# Reading the interface between a minibinder and a DUF995 protein

An arginine projects from a strand of the target, a bacterial DUF995 domain-containing protein, offering both a charged tip and a long stem to pack against. Here an 89-residue minibinder is modelled against the surrounding strands and loops.

Target sequence: MRAAVLLALWPALAAAETPMTGAEFQAHVGRNTFSYGYSTGTRSIADYGADQTVLWAFQGDRCVTGRWYADGKEICFANKDGTLSACWHFFLKDNRLRGLATRLGSGGPDGMEIFEISHTDQPLVCAGPDAGV

Starting binder: MEIEDFDAEKVIEKVAEDYPEVDIEDIGLAGEGYESDYSFVYEFEKEDDEGEVLLELILVVDKDDPNYVDVIITDYEKRRTFMVTYELN

Co-folded model of the target and the binder:
């Protein structure tokens, strides 16, 4: 009965390097608004709502609505029409989100990263009459 | 651009000029700024007499493109957050 020793060591070591699950991601983002930076120099704000809904704005763009979902070890974001925006492996570093892109819907540089700048419980309010339309 | 070369006061004044409803009176730096792998980040806050935050401005400068600053504005009285970008030069 020596196989149990290997299994006991394995889960503890792997947990530090494993991407966040959907449940862990949900617990971290809650129903808050997160501001993100990207390794490309772009910024975004994402307002997480009920039932995995998201209202988000990229720098210079109007707000869009969509949802996030877990797909295995990936956390994916899709627009309201179902078009994939991106999928990520997310991690916590110094209690802030950091992610590595695994899929990009419209293409983009390999190795794209996302990182949390800040968060607040205040909602994203988009300029103009058609927030998320 | 070094953190010390960044003129945050000028940026905050520009926000107030562009968004008069954002009341920057008595706003101040909330702790130290920080540096991530990609950005310099500065947080400014304004509080009421009871210590509750009324306004937060987070200024973000990309290390690879330091001629621009993104300002994440959270107005707790109006219950809104939004972002604006300014050229520093």
């Amino acid at each position: 009965m020596r196989a149990a020793v290997l299994l006991a060591l394995w889960p503890a070591l792997a947990a530090a390097e494993t991407p966040m699950t959907g449940a862990e991601f949900q617990a971290h983002v809650g129903r808050n608004t997160f501001s993100y930076g990207y390794s490309t120099g772009t910024r975004s704000i994402a307002d997480y709502g009920a039932d995995q809904t998201v209202l988000w704005a990229f720098q210079g763009d109007r707000c869009v609505t969509g949802r996030w979902y877990a797909d295995g070890k990936e956390i994916c974001f899709a627009n309201k029409d179902g078009t994939l925006s991106a999928c990520w492996h997310f991690f916590l570093k110094d209690n802030r989100l950091r992610g590595l892109a695994t899929r990009l819907g419209s293409g983009g540089p390999d190795g794209m990263e996302i990182f949390e700048i800040s968060h607040t419980d205040q909602p994203l309010v988009c300029a103009g009459p058609d927030a998320g339309v | 651009m070094e953190i010390e070369d960044f003129d945050a006061e000028k940026v905050i004044e520009k926000v107030a000029e562009d968004y008069p409803e954002v009341d920057i009176e008595d706003i101040g730096l909330a702790g130290e700024g920080y540096e991530s792998d990609y950005s310099f980040v500065y947080e400014f806050e304004k509080e009421d007499d009871e210590g509750e935050v009324l306004l937060e401005l987070i200024l973000v400068v990309d290390k690879d493109d330091p001629n621009y600053v993104d300002v994440i504005i959270t107005d707790y009285e109006k219950r809104r957050t939004f972002m604006v970008t300014y050229e520093l030069n």

Every structure below, like every gain, loss or tie, is a computational estimate and not a measurement. Each variant is built on and compared with the baseline, the best design so far. Mutations and numbered "positions" always belong to the binder.

## 1. Position 74

The binder's T74, on its third strand, rests against target T120 and Q122. What does T to V at position 74 do?

The variant ranks higher and becomes the baseline. Valine keeps both contacts, while binder T81 gains packing with target I45 and a hydrogen bond to the Q122 backbone. A similarly shaped but nonpolar side chain probably suits this spot.

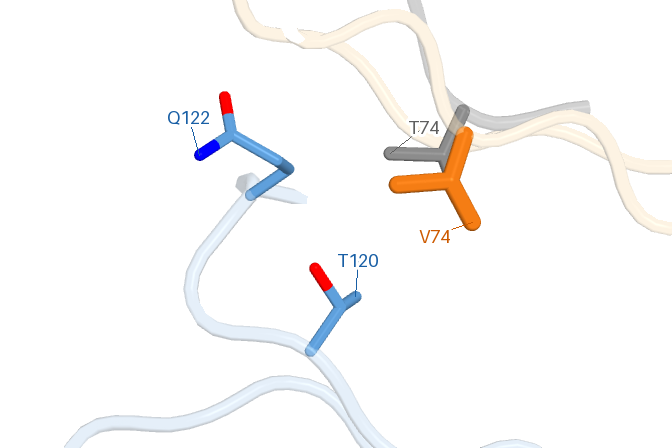
T to V at position 74, with the old side chain gray, the new one orange, and target T120 and Q122 blue. In every panel, a dashed line is a polar contact in that particular model; only those that persist from model to model count as bonds in the text.

## 2. Positions 43, 70 and 83

Binder E43 grazes target R96, while binder D70 and M83 both contact target R43 and Q59. What follows from E to G at position 43, D to N at 70 and M to H at 83?

The calculation strongly disfavors this variant. It yields no reliable pose, so contacts cannot explain the result, though losing D70's salt bridge to target R43 may contribute.

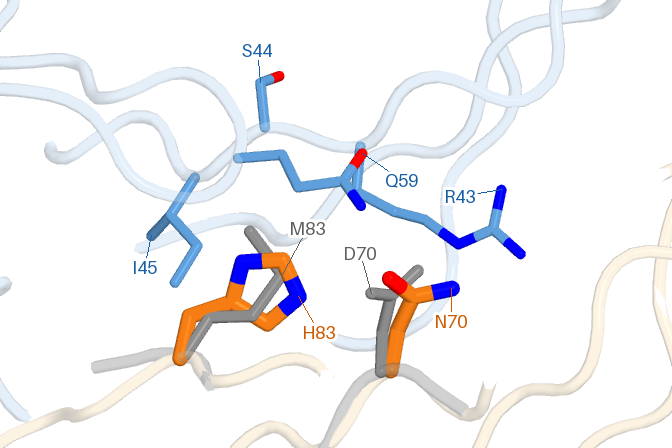
M to H at position 83 and D to N at 70, laid onto the earlier pose beside target R43, I45 and Q59.

## 3. Position 81

Binder T81 packs against target T33 and I45 and hydrogen-bonds to the backbone of Q122, P123 and V125. Does T to S at position 81 matter?

It is predicted to be very damaging. Serine keeps the hydrogen bonds but loses both packing contacts, suggesting that threonine's methyl group fills useful space in this baseline.

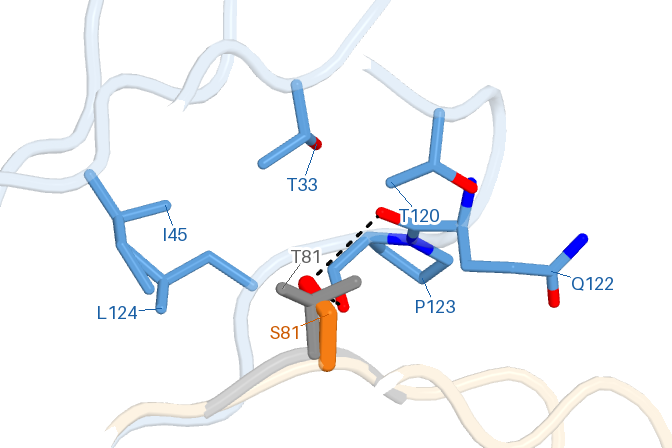
T to S at position 81, near target T33, I45, Q122 and P123.

## 4. Positions 36 and 58

Binder S36 brushes target F115, and binder I58 skims target I117 and S118. How do S to N at position 36 and I to T at 58 fare?

The pair scores above the baseline and is kept. Binder N36 now packs against target F115, while T58 stays peripheral. Asparagine's longer reach may help, but neither mutation is tested alone.

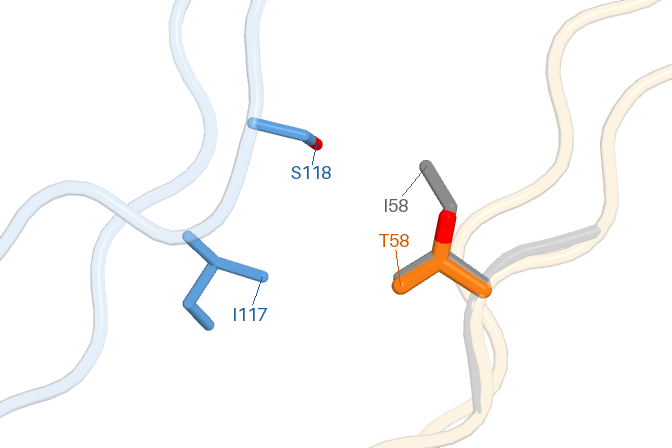
I to T at position 58, beside target I117 and S118.

## 5. Positions 79 and 83

Binder R79 lightly touches target Q122, P123 and V125, and binder M83 lies against target R43, I45 and Q59. What about R to M at position 79 with M to Y at 83?

This variant ranks far lower. Tyrosine retains target I45 and Q59 but loses R43, and packing shifts elsewhere. A rigid ring may fit less well than flexible methionine.

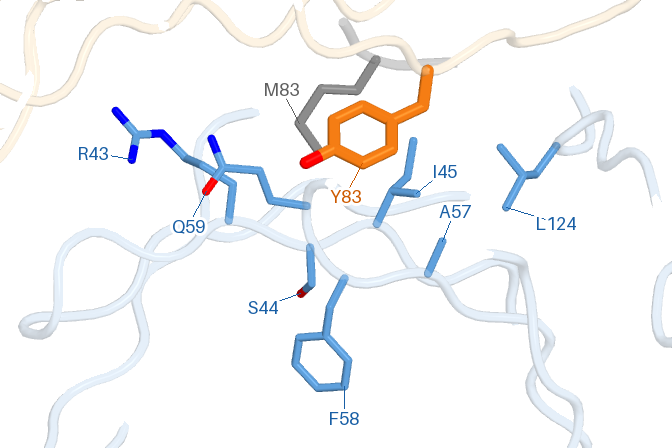
M to Y at position 83, among target R43, I45 and Q59.

## 6. Positions 17, 58 and 81

The binder's helical E17 has no steady target contact, its T58 grazes target I117, and its T81 packs against target T33, I45 and T120. What comes of E to K at position 17, T to I at 58 and T to S at 81?

Together they are expected to hurt. Binder K17 and I58 make little or no contact, while serine again gives up threonine's packing, a plausible cause.

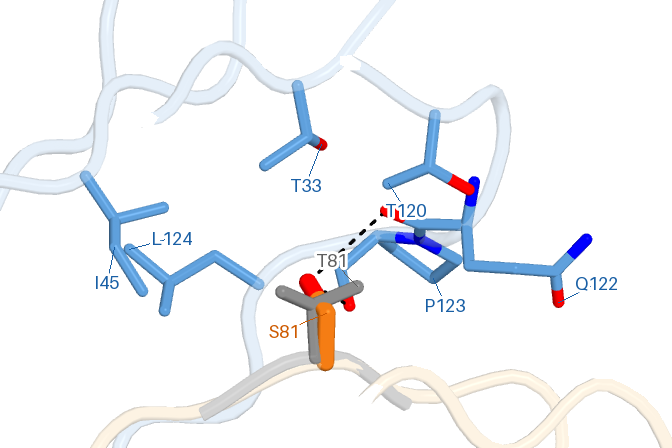
T to S at position 81, with target T33, I45 and T120.

## 7. Positions 39, 61 and 81

Binder S39 hydrogen-bonds to target R43, which binder V61 brushes, and position 81 still meets target T33, I45 and T120. How do S to R at position 39, V to I at 61 and T to Y at 81 compare?

They score below the baseline. In an altered pose, the new arginine meets target G60 and the isoleucine has no steady partner. Tyrosine reaches target F34, S35, S118 and H119 but loses backbone bonds to Q122 and P123. Its bulk may displace the binder.

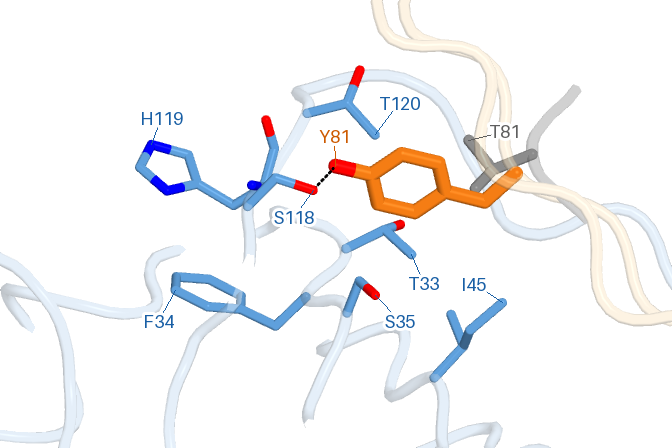
T to Y at position 81, near target T33, F34, S35 and H119.

## 8. Positions 74 and 82

Binder V74 sits against target T120 and Q122, while binder F82 skims target I45 and V125. What happens with V to T at position 74 and F to V at 82?

The variant is heavily disfavored. Position 74 keeps its partners, but binder I72 loses target I117, and binder T81 loses target T33 and I45. Undoing the earlier gain probably combines with looser packing nearby.

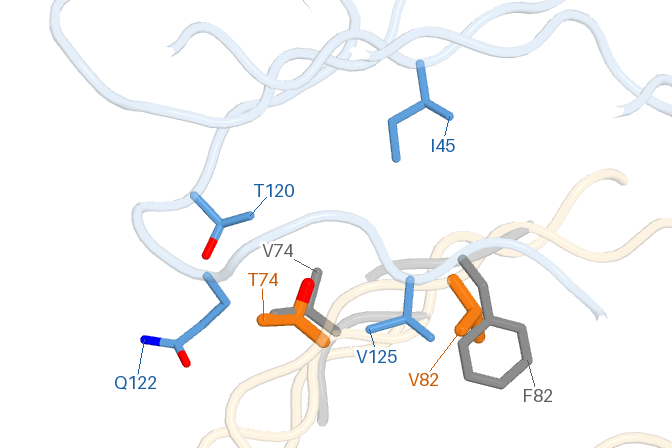
V to T at position 74 and F to V at 82, with target I45, T120, Q122 and V125.

## 9. Positions 34 and 83

Binder Y34 leans on target R96 and hydrogen-bonds to the I117 backbone, while binder M83 spans target R43, I45 and Q59. Where do Y to D at position 34 and M to L at 83 rank?

They rank far below the baseline. Aspartate holds no steady contact, and leucine keeps only target I45. Branched leucine may lack methionine's reach, although either mutation could be responsible.

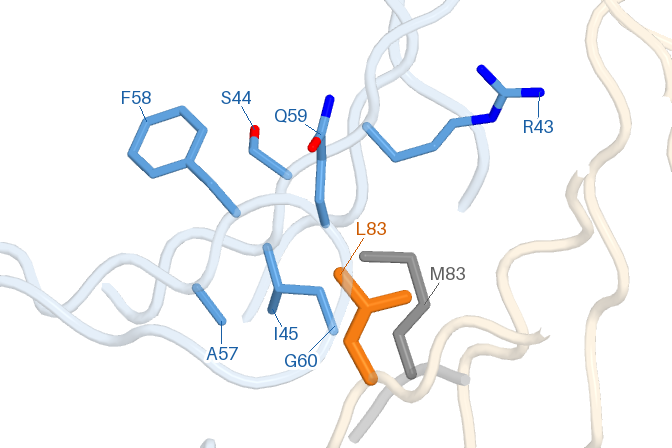
M to L at position 83, beside target R43, I45 and Q59.

## 10. Position 82

Binder F82 makes only glancing contact with target I45 and V125. What does F to V at position 82 do alone?

It is expected to hurt. Valine just grazes target V125, binder I72 loses target I117, and binder T81 loses target I45. Despite some new contacts elsewhere, this suggests that the ring helps position its neighbors.

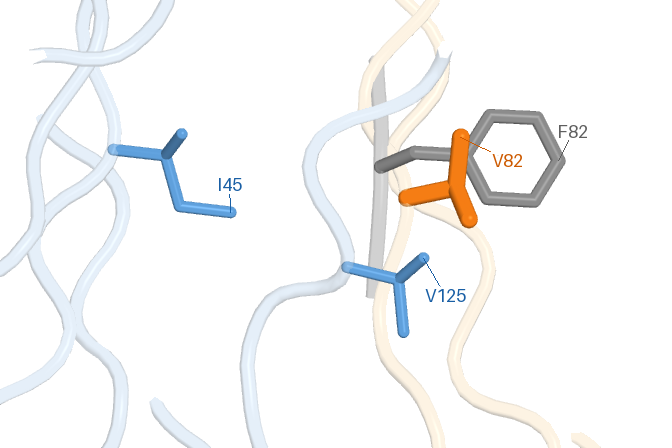
F to V at position 82, near target I45 and V125.

## 11. Positions 34 and 39

Binder Y34 contacts target R96 and I117, and binder S39 hydrogen-bonds to target R43. What results from Y to E at position 34 and S to V at 39?

The calculation favors the pair, and both carry forward. Valine packs against target F115. Binder E34 has no steady contact, but neighboring E35 forms a salt bridge with target R96. Either gain may outweigh the losses, which include binder T81's packing with target I45.

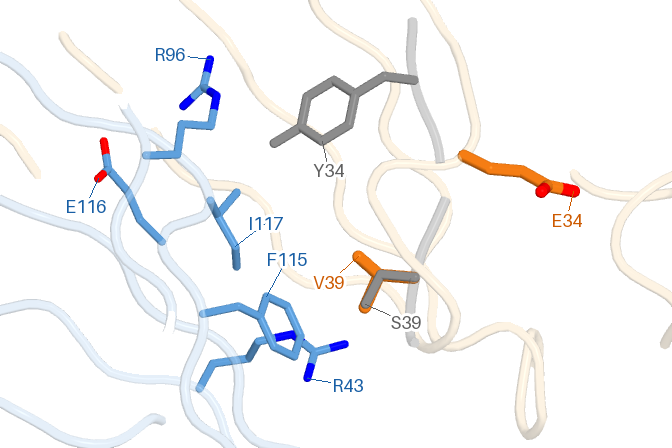
S to V at position 39 and Y to E at 34, with target R43, R96, F115 and I117.

## 12. Position 76

In a binder loop, Y76 rests on target Q122. How does Y to K at position 76 fare?

It is predicted to be tolerated, scoring about the same, and the baseline stays. Lysine also packs against target Q122, so its long stem may substitute for the ring.

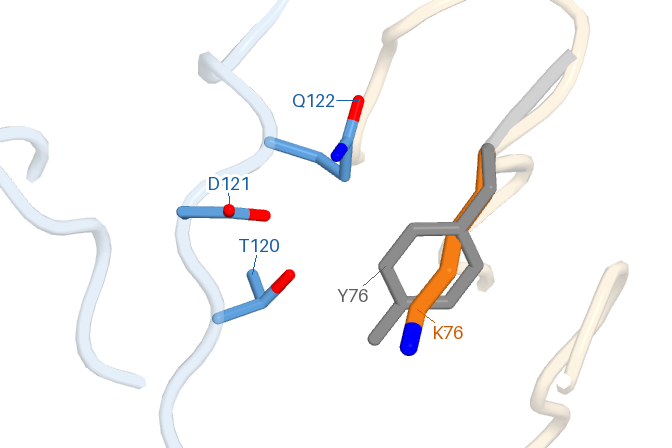
Y to K at position 76, beside target T120, D121 and Q122.

## 13. Positions 6 and 13

Neither the binder's loop residue F6 nor its helical E13 steadily touches the target. Do F to I at position 6 and E to K at 13 change anything?

The ranking hardly moves, and neither is kept. Both remain outside the interface, which probably explains the tie, although binder M83 loses contact with target I45.

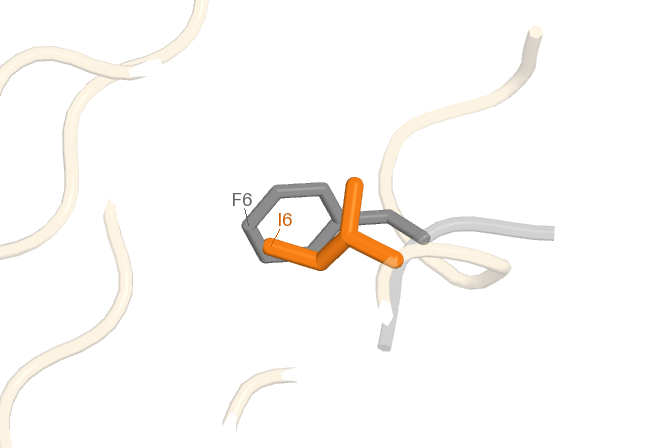
F to I at position 6, with no target residue close enough to draw.

## 14. Positions 38 and 62

Binder Y38 packs against target S39, E113 and F115 and hydrogen-bonds to E113, while binder D62 brushes target G41 and R43. What about Y to D at position 38 with D to W at 62?

The variant scores far below the baseline. Tryptophan covers target G37, G41, R43 and F115, but aspartate scarcely reaches F115, and binder V60 loses target R43. Removing the tyrosine ring, adding negative charge near target E113 and crowding R43 are all possible causes.

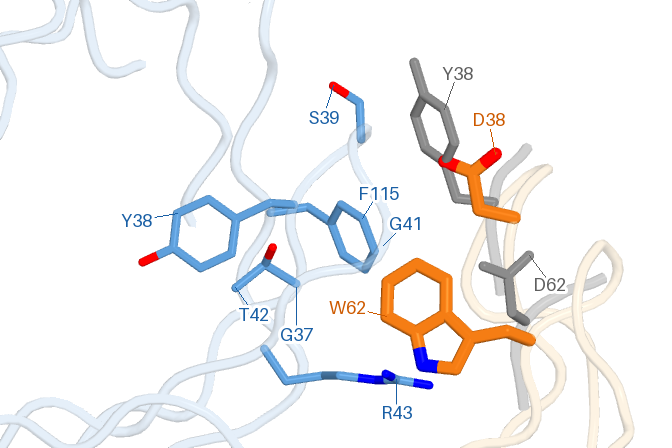
D to W at position 62 and Y to D at 38, among target S39, G41, R43 and F115.

## 15. Positions 70 and 81

Binder D70 forms a salt bridge with target R43, and binder T81 now packs against target T33 and T120. What follows from D to N at position 70 and T to S at 81?

The variant ranks about level and is not adopted. Asparagine still lies against target R43 without the salt bridge, and serine keeps the backbone bonds without the packing. Serine may cost less here because this baseline's threonine already lacks contact with target I45.

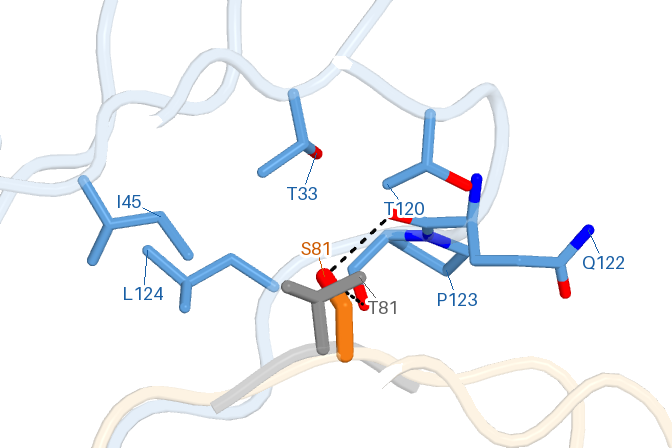
T to S at position 81, near target T33, T120, Q122 and P123.

## 16. Positions 60 and 72

On the binder's middle strands, V60 meets target R43 and I117, and position 72 meets target S35. How do V to L at position 60 and I to V at 72 fare?

They are predicted to be highly damaging. Both keep their partners and valine adds target I45, but binder T81 loses target T120. These small contact changes explain little, so exact shape may matter.

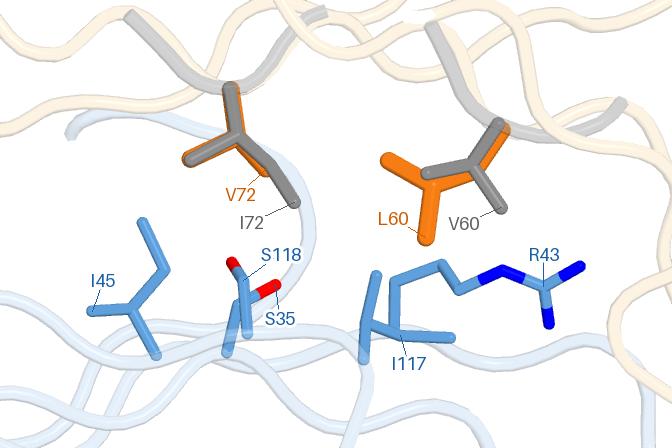
V to L at position 60 and I to V at 72, with target S35, R43, I45 and I117.

## 17. Positions 33, 47 and 64

The binder's loop residues G33 and D64 and strand residue E47 all lack steady target contacts. What comes of G to P at position 33, E to R at 47 and D to K at 64?

The combination is predicted to be advantageous and is kept. None gains a steady contact, but binder E34 takes over from E35 in pairing with target R96, binder D62 forms a salt bridge with target R43, and binder V41 packs against target I117. A stiffer loop or altered charge balance may act indirectly.

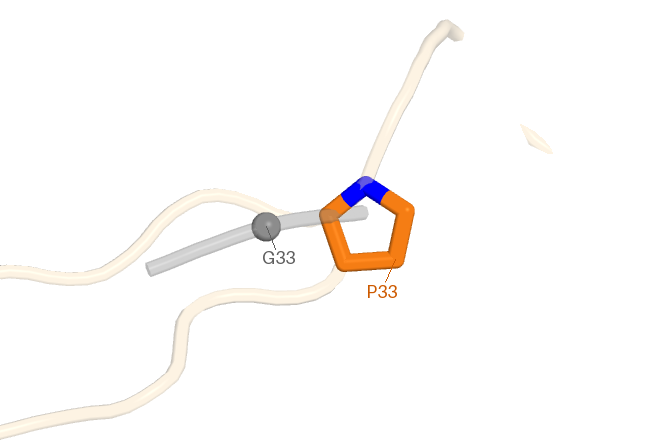
G to P at position 33, with no target residue near enough to show.

## What this target wants from a binder

Variant 17 is the overall best and ranks far above the start, carrying the mutations of variants 1, 4, 11 and 17 in a confidently predicted interface.

Final binder: MEIEDFDAEKVIEKVAEDYPEVDIEDIGLAGEPEENDYVFVYEFEKRDDEGEVLLELTLVVDKKDPNYVDVIIVDYEKRRTFMVTYELN

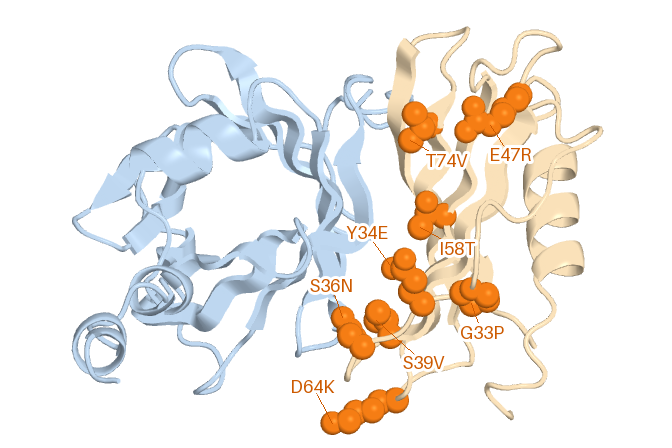
The final complex, with the target pale blue, the binder pale orange and side chains that differ from the start as orange spheres.

The predictions favor closely fitting nonpolar side chains on the binder's strands: V60 against target R43 and I117, I72 against target S35, V74 against target T120 and Q122, and flexible M83 against target R43 and Q59. Position 81 pairs with the target backbone at P123 and V125. Threonine is the safest choice there, with a ring at position 82 apparently supporting it.

Around this center, the favored design places binder N36, Y38 and V39 against target F115, and acidic side chains opposite target R96 (position 34) and R43 (positions 62 and 70). The charge at 70 appears dispensable in one combination, and position 76 accepts lysine.

The calculations argue against shrinking position 82, and against variants that replace binder M83 or Y38, reshape positions 60 and 72, or put bulky rings at 62 or 81. Most of these preferences come from combined mutations, so each residue's share remains uncertain.